The target is a bacterial DUF1090 domain-containing protein. Its site is an extended, mostly helical surface on which hydrophobic side chains lie among lysines, glutamines and other polar residues. All structures and binding effects described here are computational predictions, and none has been measured.

The target sequence is: MSMLLLAGQAYGSEAVGCKARQQAVKEQLVFAKAHDNADQVAGLERALRNIETHCTDAGLFKEQQQRVAELKEQVNERLVELQNARVTGKPDKIAKKQAKLEEAQTKLLAAQRELDALSKLIKP

The starting design, a minibinder of 63 residues, is: QSESEKIEESQKRIKELIKLQKIISKLEKEIFKNIDSGSPEVNKMIEILFKLEDLEMEMIKQL

Here is the predicted structure of the unmutated complex.
Amino acid sequence: MSMLLLAGQAYGSEAVGCKARQQAVKEQLVFAKAHDNADQVAGLERALRNIETHCTDAGLFKEQQQRVAELKEQVNERLVELQNARVTGKPDKIAKKQAKLEEAQTKLLAAQRELDALSKLIKP
Amino acid sequence: QSESEKIEESQKRIKELIKLQKIISKLEKEIFKNIDSGSPEVNKMIEILFKLEDLEMEMIKQL
Repeated sequence: MSMLLLAGQAYGSEAVGCKARQQAVKEQLVFAKAHDNADQVAGLERALRNIETHCTDAGLFKEQQQRVAELKEQVNERLVELQNARVTGKPDKIAKKQAKLEEAQTKLLAAQRELDALSKLIKP
Repeated sequence: QSESEKIEESQKRIKELIKLQKIISKLEKEIFKNIDSGSPEVNKMIEILFKLEDLEMEMIKQL
């Protein structure tokens, strides 16, 4: 079983944030060492040091805000497309654009839930 | 309700949505500017942001 599949396991609030990133890299490092992959070990050790010295949960929140903003732009684009389809009045086009809007909303909602989880980590 | 009236109502709702999005954007910028300070005021701003985003999502669902 790959470590990427194991990294997908939820640990509640520990599934996000700098601590979760460190733990995921440490788990990958254990696997890389067990398989004597020296290049992968060196890369993972560099990644771990970078996280330990540069990662902050406030910084992750700011990055996630940017991702949420990008997804909101995608939702707005789908809204414009839906409005244009309604002007033409073709039911199949309207239904297609509604489905695309719902798809974008689902992605946005998931990203907003991650933002909420990060917000709980940055409180004192 | 005519097709023209439905289109006009949808356009009005989109204009209201855009107004809300501008308020949210201003709040997001203030949070971004102040989040590193650890201020209790930032925590209140984040709480308000999530309430406004819930409203935004509900307005989109009505379109």

The binder lays two helices along the site. One end of the target surface offers Phe61, Lys62 and a loop from Ile122 to Pro124, the middle holds Lys72, Gln112 and Leu115, and the other end includes Leu79, Gln83, Arg86 and Leu101. Each mutant is made from, and compared with, the best design so far, called the baseline. Swapped residues always belong to the binder, and their contact partners to the target.

The first mutant combines Ser10 to Thr, Glu28 to Gln and Ile31 to Gln in the first helix. Ser10 hydrogen-bonds to target Gln83, Glu28 forms a salt bridge with Lys72, and Ile31 only grazes Phe61 and Gln65. The modelled interaction gets weaker. Thr10 rests against Gln83 without the hydrogen bond, Gln28 loses the salt bridge, and Gln31 gains a hydrogen bond to Gln65. The lost charge pair is a plausible cost, although the three effects cannot be separated.

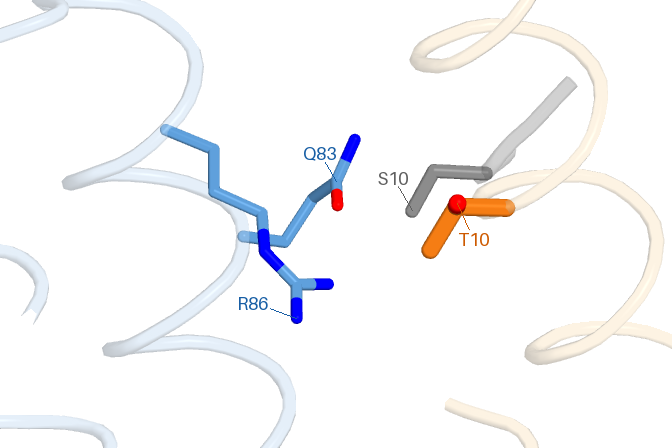
Ser10 to Thr near target Gln83 and Arg86, with the old side chain gray, the new one orange and target residues blue. Only one of the repeated predictions is pictured each time, with dashes for its possible hydrogen bonds; only those that persist from model to model count as bonds in the text.

Ile60 to Val shortens a second-helix side chain that sits among target Val75, Leu79, Leu101 and Gln105. This mutant is far less likely to bind, by the model, and has no reliable placement on the target. Valine is only one carbon smaller, which suggests that this largely hydrophobic patch needs a close fit.

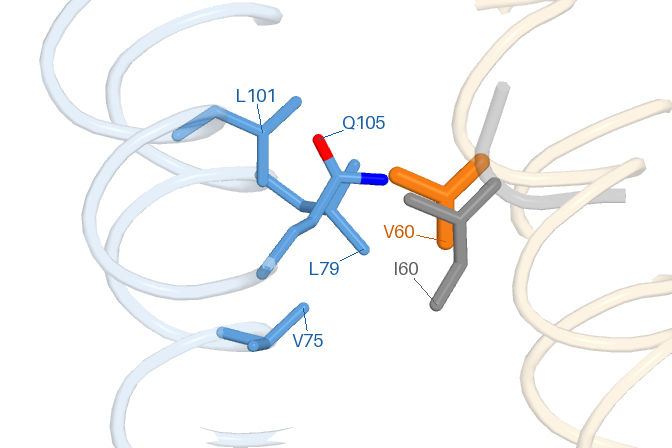
Ile60 to Val, with target Val75, Leu79, Leu101 and Gln105.

In the first helix, Leu17 to Ile alters a residue that just brushes target Leu79. Predicted affinity decreases sharply, and no dependable complex emerges. So slight a contact does not explain the result, though branching nearer the backbone may disturb the binder's own helical packing.

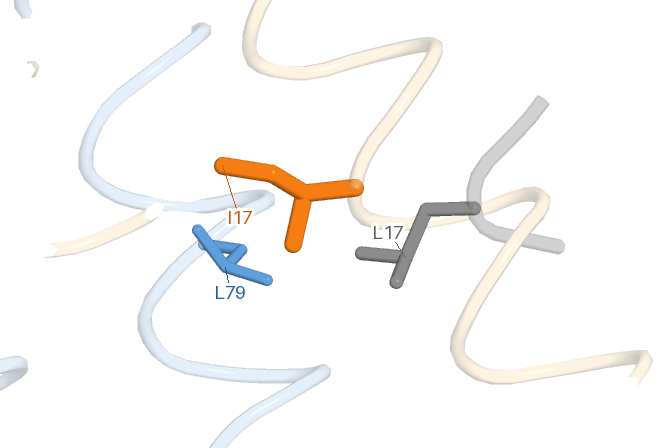
Leu17 to Ile beside target Leu79.

Phe50 to His changes the second-helix ring that lies against target Leu115, Asp116 and Ser119. The swap is predicted to diminish binding greatly, leaving the binder's position uncertain. Histidine is smaller and more polar, and is probably a poor cover for Leu115.

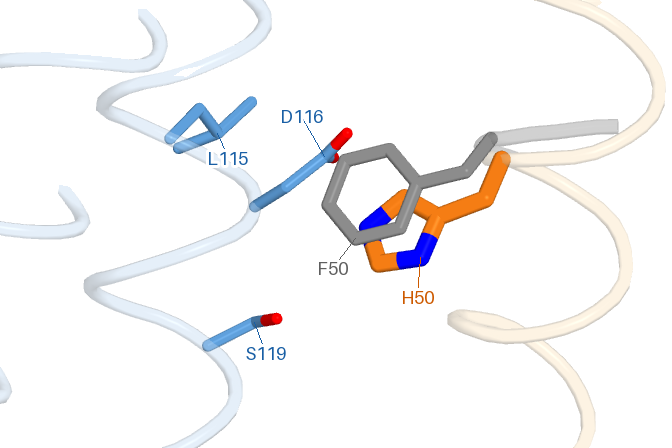
Phe50 to His, with target Leu115, Asp116 and Ser119.

Ile31 to Val trims the residue that lightly touches target Phe61 and Gln65. The mutant is predicted to bind better and becomes the baseline. Val31 now packs against Phe61, as does binder Phe50. Binder Ser10 gains a hydrogen bond to Arg86 and binder Glu28 a backbone hydrogen bond with Gln65, although Ile60 leaves target Leu79. The smaller side chain may let the helices settle more favorably on the site.

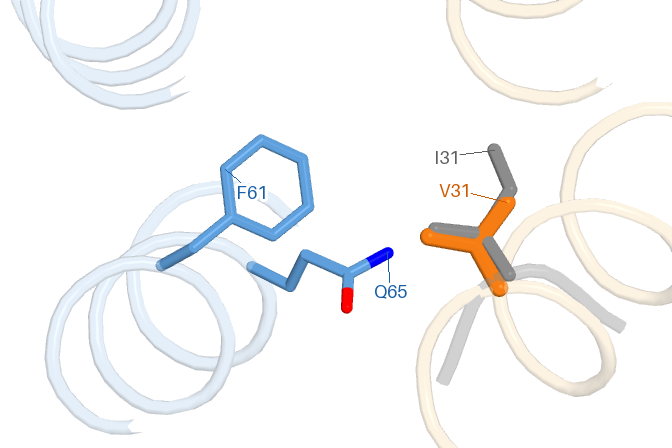
Ile31 to Val beside target Phe61 and Gln65.

Gln11 to Asn, Phe50 to His and Ile60 to Phe are then made together. Gln11 contacts target Gln83, Phe50 meets Phe61, Leu115, Asp116 and Ser119, and Ile60 touches Val75 and Gln105. By the model, binding becomes much less likely, with no credible bound arrangement. His50 is already damaging alone in the starting design and may suffice here, so little can be concluded about the other swaps.

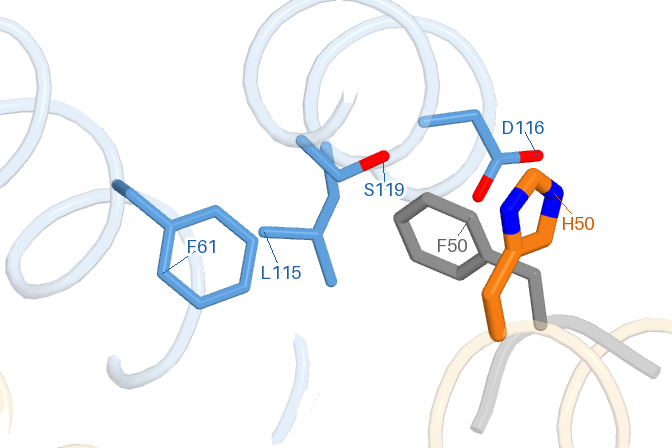
Phe50 to His, with target Phe61, Leu115, Asp116 and Ser119.

At the binder's C-terminus, Leu63 to Gln replaces a residue that leans on target Leu79 and makes a backbone hydrogen bond to Arg86. Predicted affinity increases greatly, and Gln63 joins Val31 in the baseline. Both contacts persist, while binder Glu53 gains packing against target Lys72 and binder Arg13 approaches the like charge of Arg86. A polar side chain may suit a partly exposed chain end, but the contacts do not account for so large a gain.

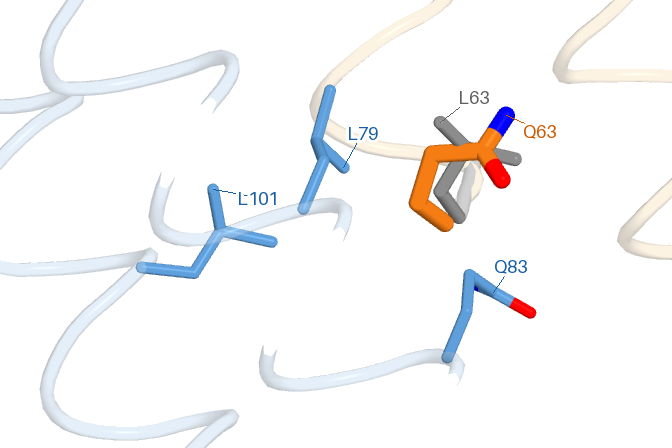
Leu63 to Gln, with target Leu79, Gln83 and Leu101.

Gln21 to Glu puts a charge on the first-helix residue that hydrogen-bonds to target Asn76. The modelled interaction gets much weaker. The binder adopts a different pose, in which Glu21 pairs with Lys72, hydrogen-bonds to Gln112 and touches Leu115. Glutamate lacks the amide's hydrogen-bond donor, and its attraction to Lys72 may favor a poorer alignment.

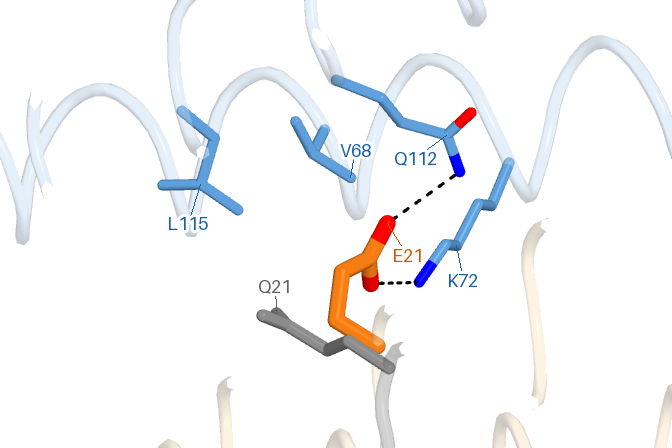
Gln21 to Glu, with the old binder laid onto the new pose near target Val68, Lys72, Gln112 and Leu115.

Phe50 to Asp substitutes a short acid for the ring that contacts target Phe61, Leu115, Asp116 and Ser119. This mutant is predicted to bind far worse and cannot be placed with confidence. The likely reasons are the loss of hydrophobic surface and a negative charge brought near Asp116.

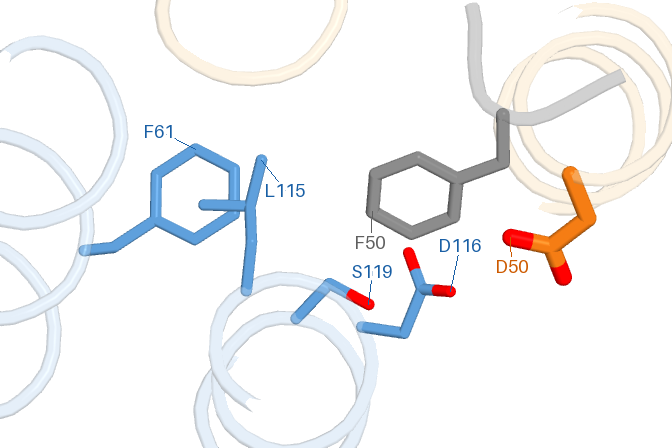
Phe50 to Asp among target Phe61, Leu115, Asp116 and Ser119.

One turn along the second helix, Glu53 to His changes a residue that both packs against target Lys72 and forms a salt bridge with it. Predicted affinity decreases steeply. His53 contacts Gln112 instead, and binder Ile46 loses touch with target Phe61. Histidine seems to give up the charge pair without supplying enough packing in return.

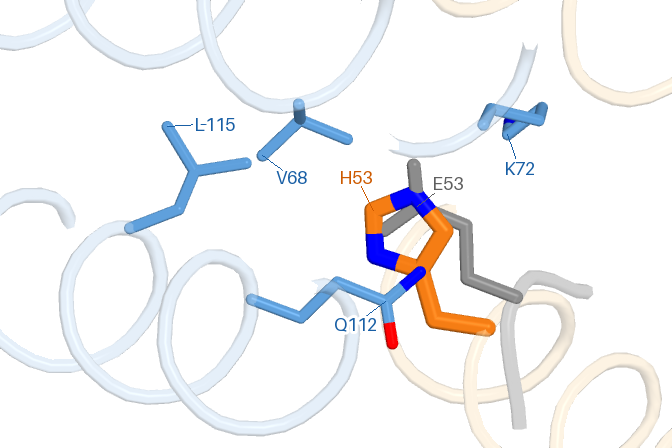
Glu53 to His, with target Val68, Lys72, Gln112 and Leu115.

Ile60 to Asn places an amide where isoleucine touches target Val75 and Gln105 and has a backbone hydrogen bond with the latter. The model finds binding far less likely and gives no trustworthy pose. Taken with the valine mutant, this suggests that the position needs both bulk and hydrophobicity.

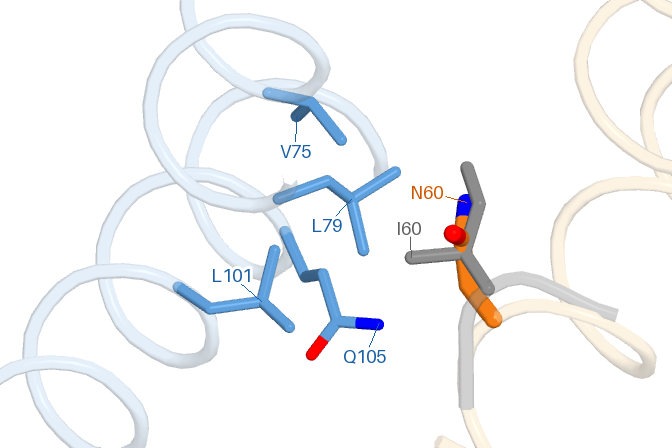
Ile60 to Asn, laid onto the earlier pose beside target Val75, Leu79, Leu101 and Gln105.

Another mutant carries Glu28 to Ser, Ile35 to Glu and Gln63 to Leu. Glu28 bonds with target Gln65 and Lys72, Ile35 nestles among Ala58, Phe61, Lys62 and Ile122, and Gln63 meets Leu79 and Arg86. The combination is predicted to diminish binding severely, and its contacts cannot be assigned reliably. A charge in the mostly hydrophobic niche of Ile35 is a likely liability, but removing the salt bridge and reversing the favorable Gln63 swap could also contribute.

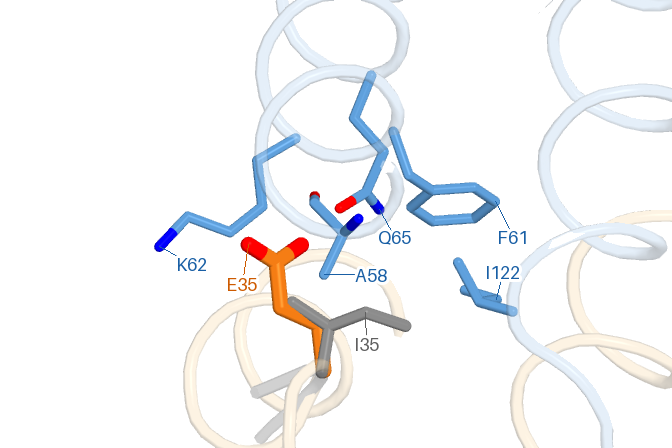
Ile35 to Glu, laid onto the earlier pose among target Ala58, Phe61, Lys62, Gln65 and Ile122.

Glu28 to Trp, Glu47 to Gln and Glu53 to Ser replace three acids at once. Glu28 and Glu53 both pair with target Lys72, whereas Glu47 hardly reaches Lys123. The mutant is predicted to bind much worse, with no well-defined complex. Depriving Lys72 of two partners may be responsible, as may the bulk of tryptophan.

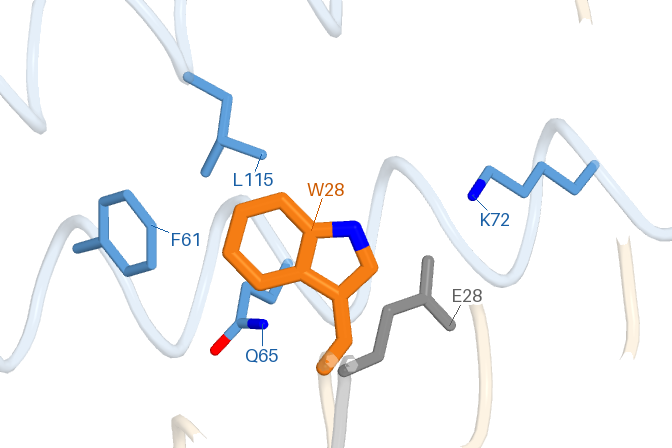
Glu28 to Trp, laid onto the earlier pose near target Phe61, Gln65, Lys72 and Leu115.

Asn43 to His, Glu53 to Tyr and Gln63 to Leu span the second helix and the chain end. Asn43 lies against target Lys123 and Pro124, Glu53 pairs with Lys72, and Gln63 contacts Leu79 and Arg86. The modelled interaction gets stronger, and all three swaps enter the baseline alongside Val31. His43 hydrogen-bonds to the backbone of Ile122, Tyr53 rests on Gln112, and Leu63 keeps the terminal contacts. Binder Ile46, Phe50 and Ile60 gain packing against Ser119, Gln112 and Leu101 respectively, and binder Arg13 no longer sits near Arg86, though some packing is lost elsewhere. Tyrosine's larger ring may repay the missing salt bridge where histidine does not, but no single swap can be credited.

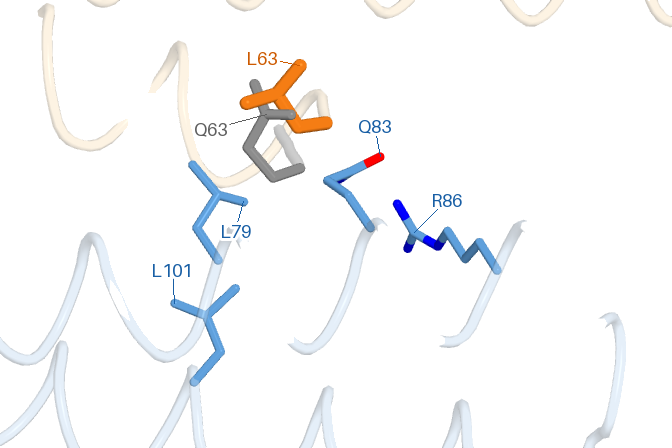
Gln63 to Leu, with target Leu79, Gln83, Arg86 and Leu101.

Phe50 to Ala leaves a methyl group in place of the ring now touching target Gln112, Leu115 and Asp116. There is a large decrease in predicted affinity, and the binder finds no convincing position. Since alanine adds neither charge nor polarity, the ring's hydrophobic bulk appears to be what matters.

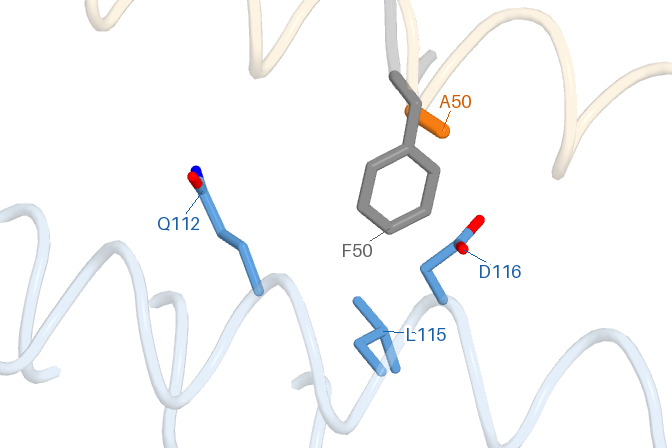
Phe50 to Ala beside target Gln112, Leu115 and Asp116.

Tyr53 to Arg exchanges the ring on target Gln112 for a long, basic side chain. The modelled interaction becomes far weaker. Arg53 still reaches Gln112 but lies close to Lys72, and binder Phe50 loses its own contact with Gln112. Repulsion from the lysine is a likely cause.

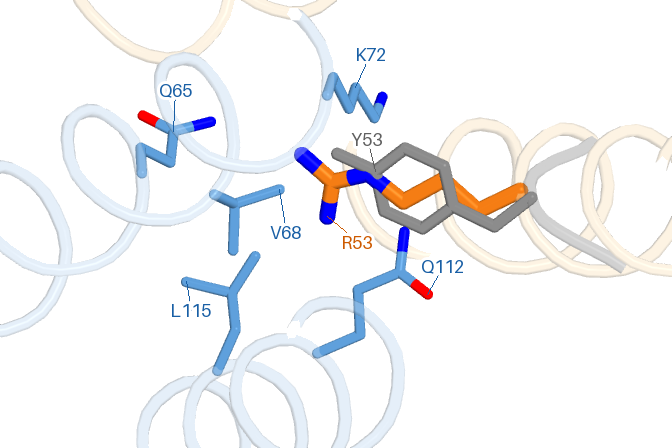
Tyr53 to Arg, with target Gln65, Val68, Lys72, Gln112 and Leu115.

Leu63 to Ile reshapes the terminal residue that contacts target Leu79 and Arg86. Predicted affinity is essentially unchanged, and the baseline keeps leucine. Ile63 preserves both the packing and the backbone hydrogen bond, while new contacts from binder Ile7 and Ser10 around target Gln83 and Arg86 bring no clear benefit. The chain end apparently accommodates either shape.

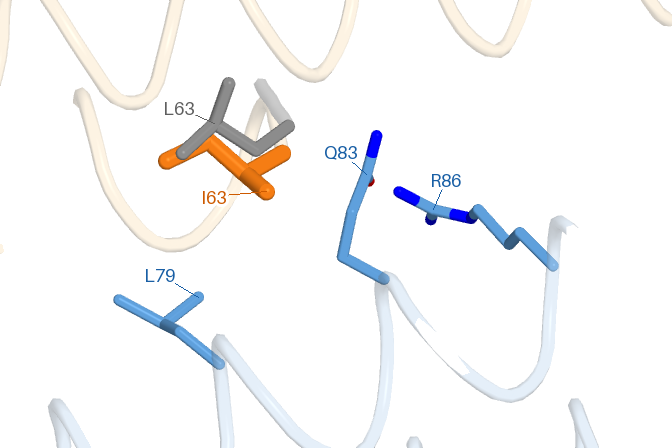
Leu63 to Ile beside target Leu79, Gln83 and Arg86.

Glu28 to Thr and Phe32 to Asp in the first helix are combined with Gly38 to Tyr in the connecting loop. Glu28 bonds with target Gln65 and Lys72, Phe32 covers Lys62 and Gln65, and Gly38 skims Ile122, Lys123 and Pro124. The mutant is predicted to bind worse and is not carried forward. Thr28 touches Gln65, Asp32 hydrogen-bonds to it, and Tyr38 packs against Lys123 and Pro124 while bonding to their backbone. These gains seem insufficient to offset the loss of the salt bridge, the aromatic packing and the hydrogen bond from binder His43 to Ile122.

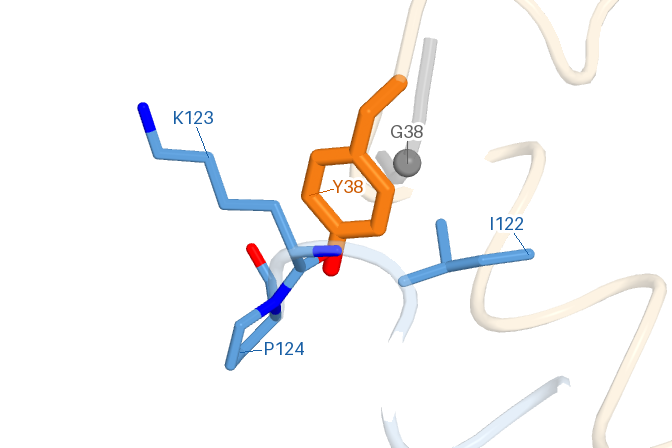
Gly38 to Tyr, with target Ile122, Lys123 and Pro124.

The best design overall therefore differs from the start by Ile31 to Val, Asn43 to His and Glu53 to Tyr, position 63 having returned to leucine. It is predicted to bind far better than the starting design, and its interface is modelled with confidence.

Its sequence is: QSESEKIEESQKRIKELIKLQKIISKLEKEVFKNIDSGSPEVHKMIEILFKLYDLEMEMIKQL

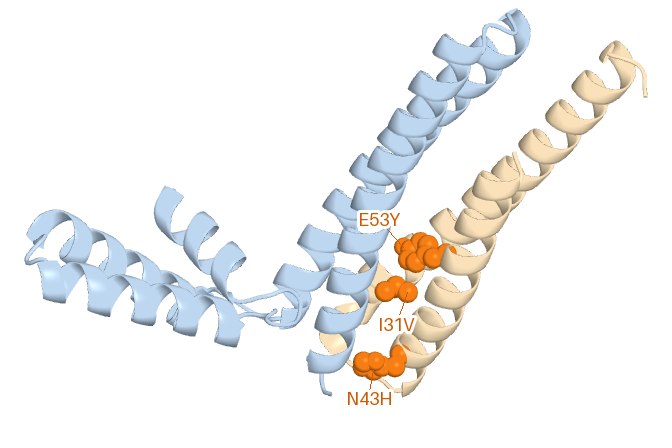
The final complex, with the target pale blue, the binder pale orange and side chains that differ from the start as orange spheres.

Against this target, the predictions favor closely fitted hydrophobic side chains along both binder helices: a large nonpolar ring at position 50 over target Leu115, isoleucine at 60 near Leu101, and the smaller valine at 31 against Phe61. Binder Phe32 and Ile35 probably support that packing, although they are altered only in combinations. Around these, the preferred design keeps a neutral amide at 21 for target Asn76, acids at 28 and 56 for Lys72, and an acid at 36 for Lys62. His43 and Tyr53 are favored as part of a joint change. Position 63 accepts leucine or isoleucine, and glutamine is strongly favored in the one background where it is tested alone.

The predictions argue against smaller or polar residues at binder positions 50 and 60, isoleucine at 17, glutamate at 21, and histidine or arginine at 53. Every mutant that gives up Glu28 is also predicted to bind worse, always with other swaps present, so its salt bridge to target Lys72 is probably worth keeping.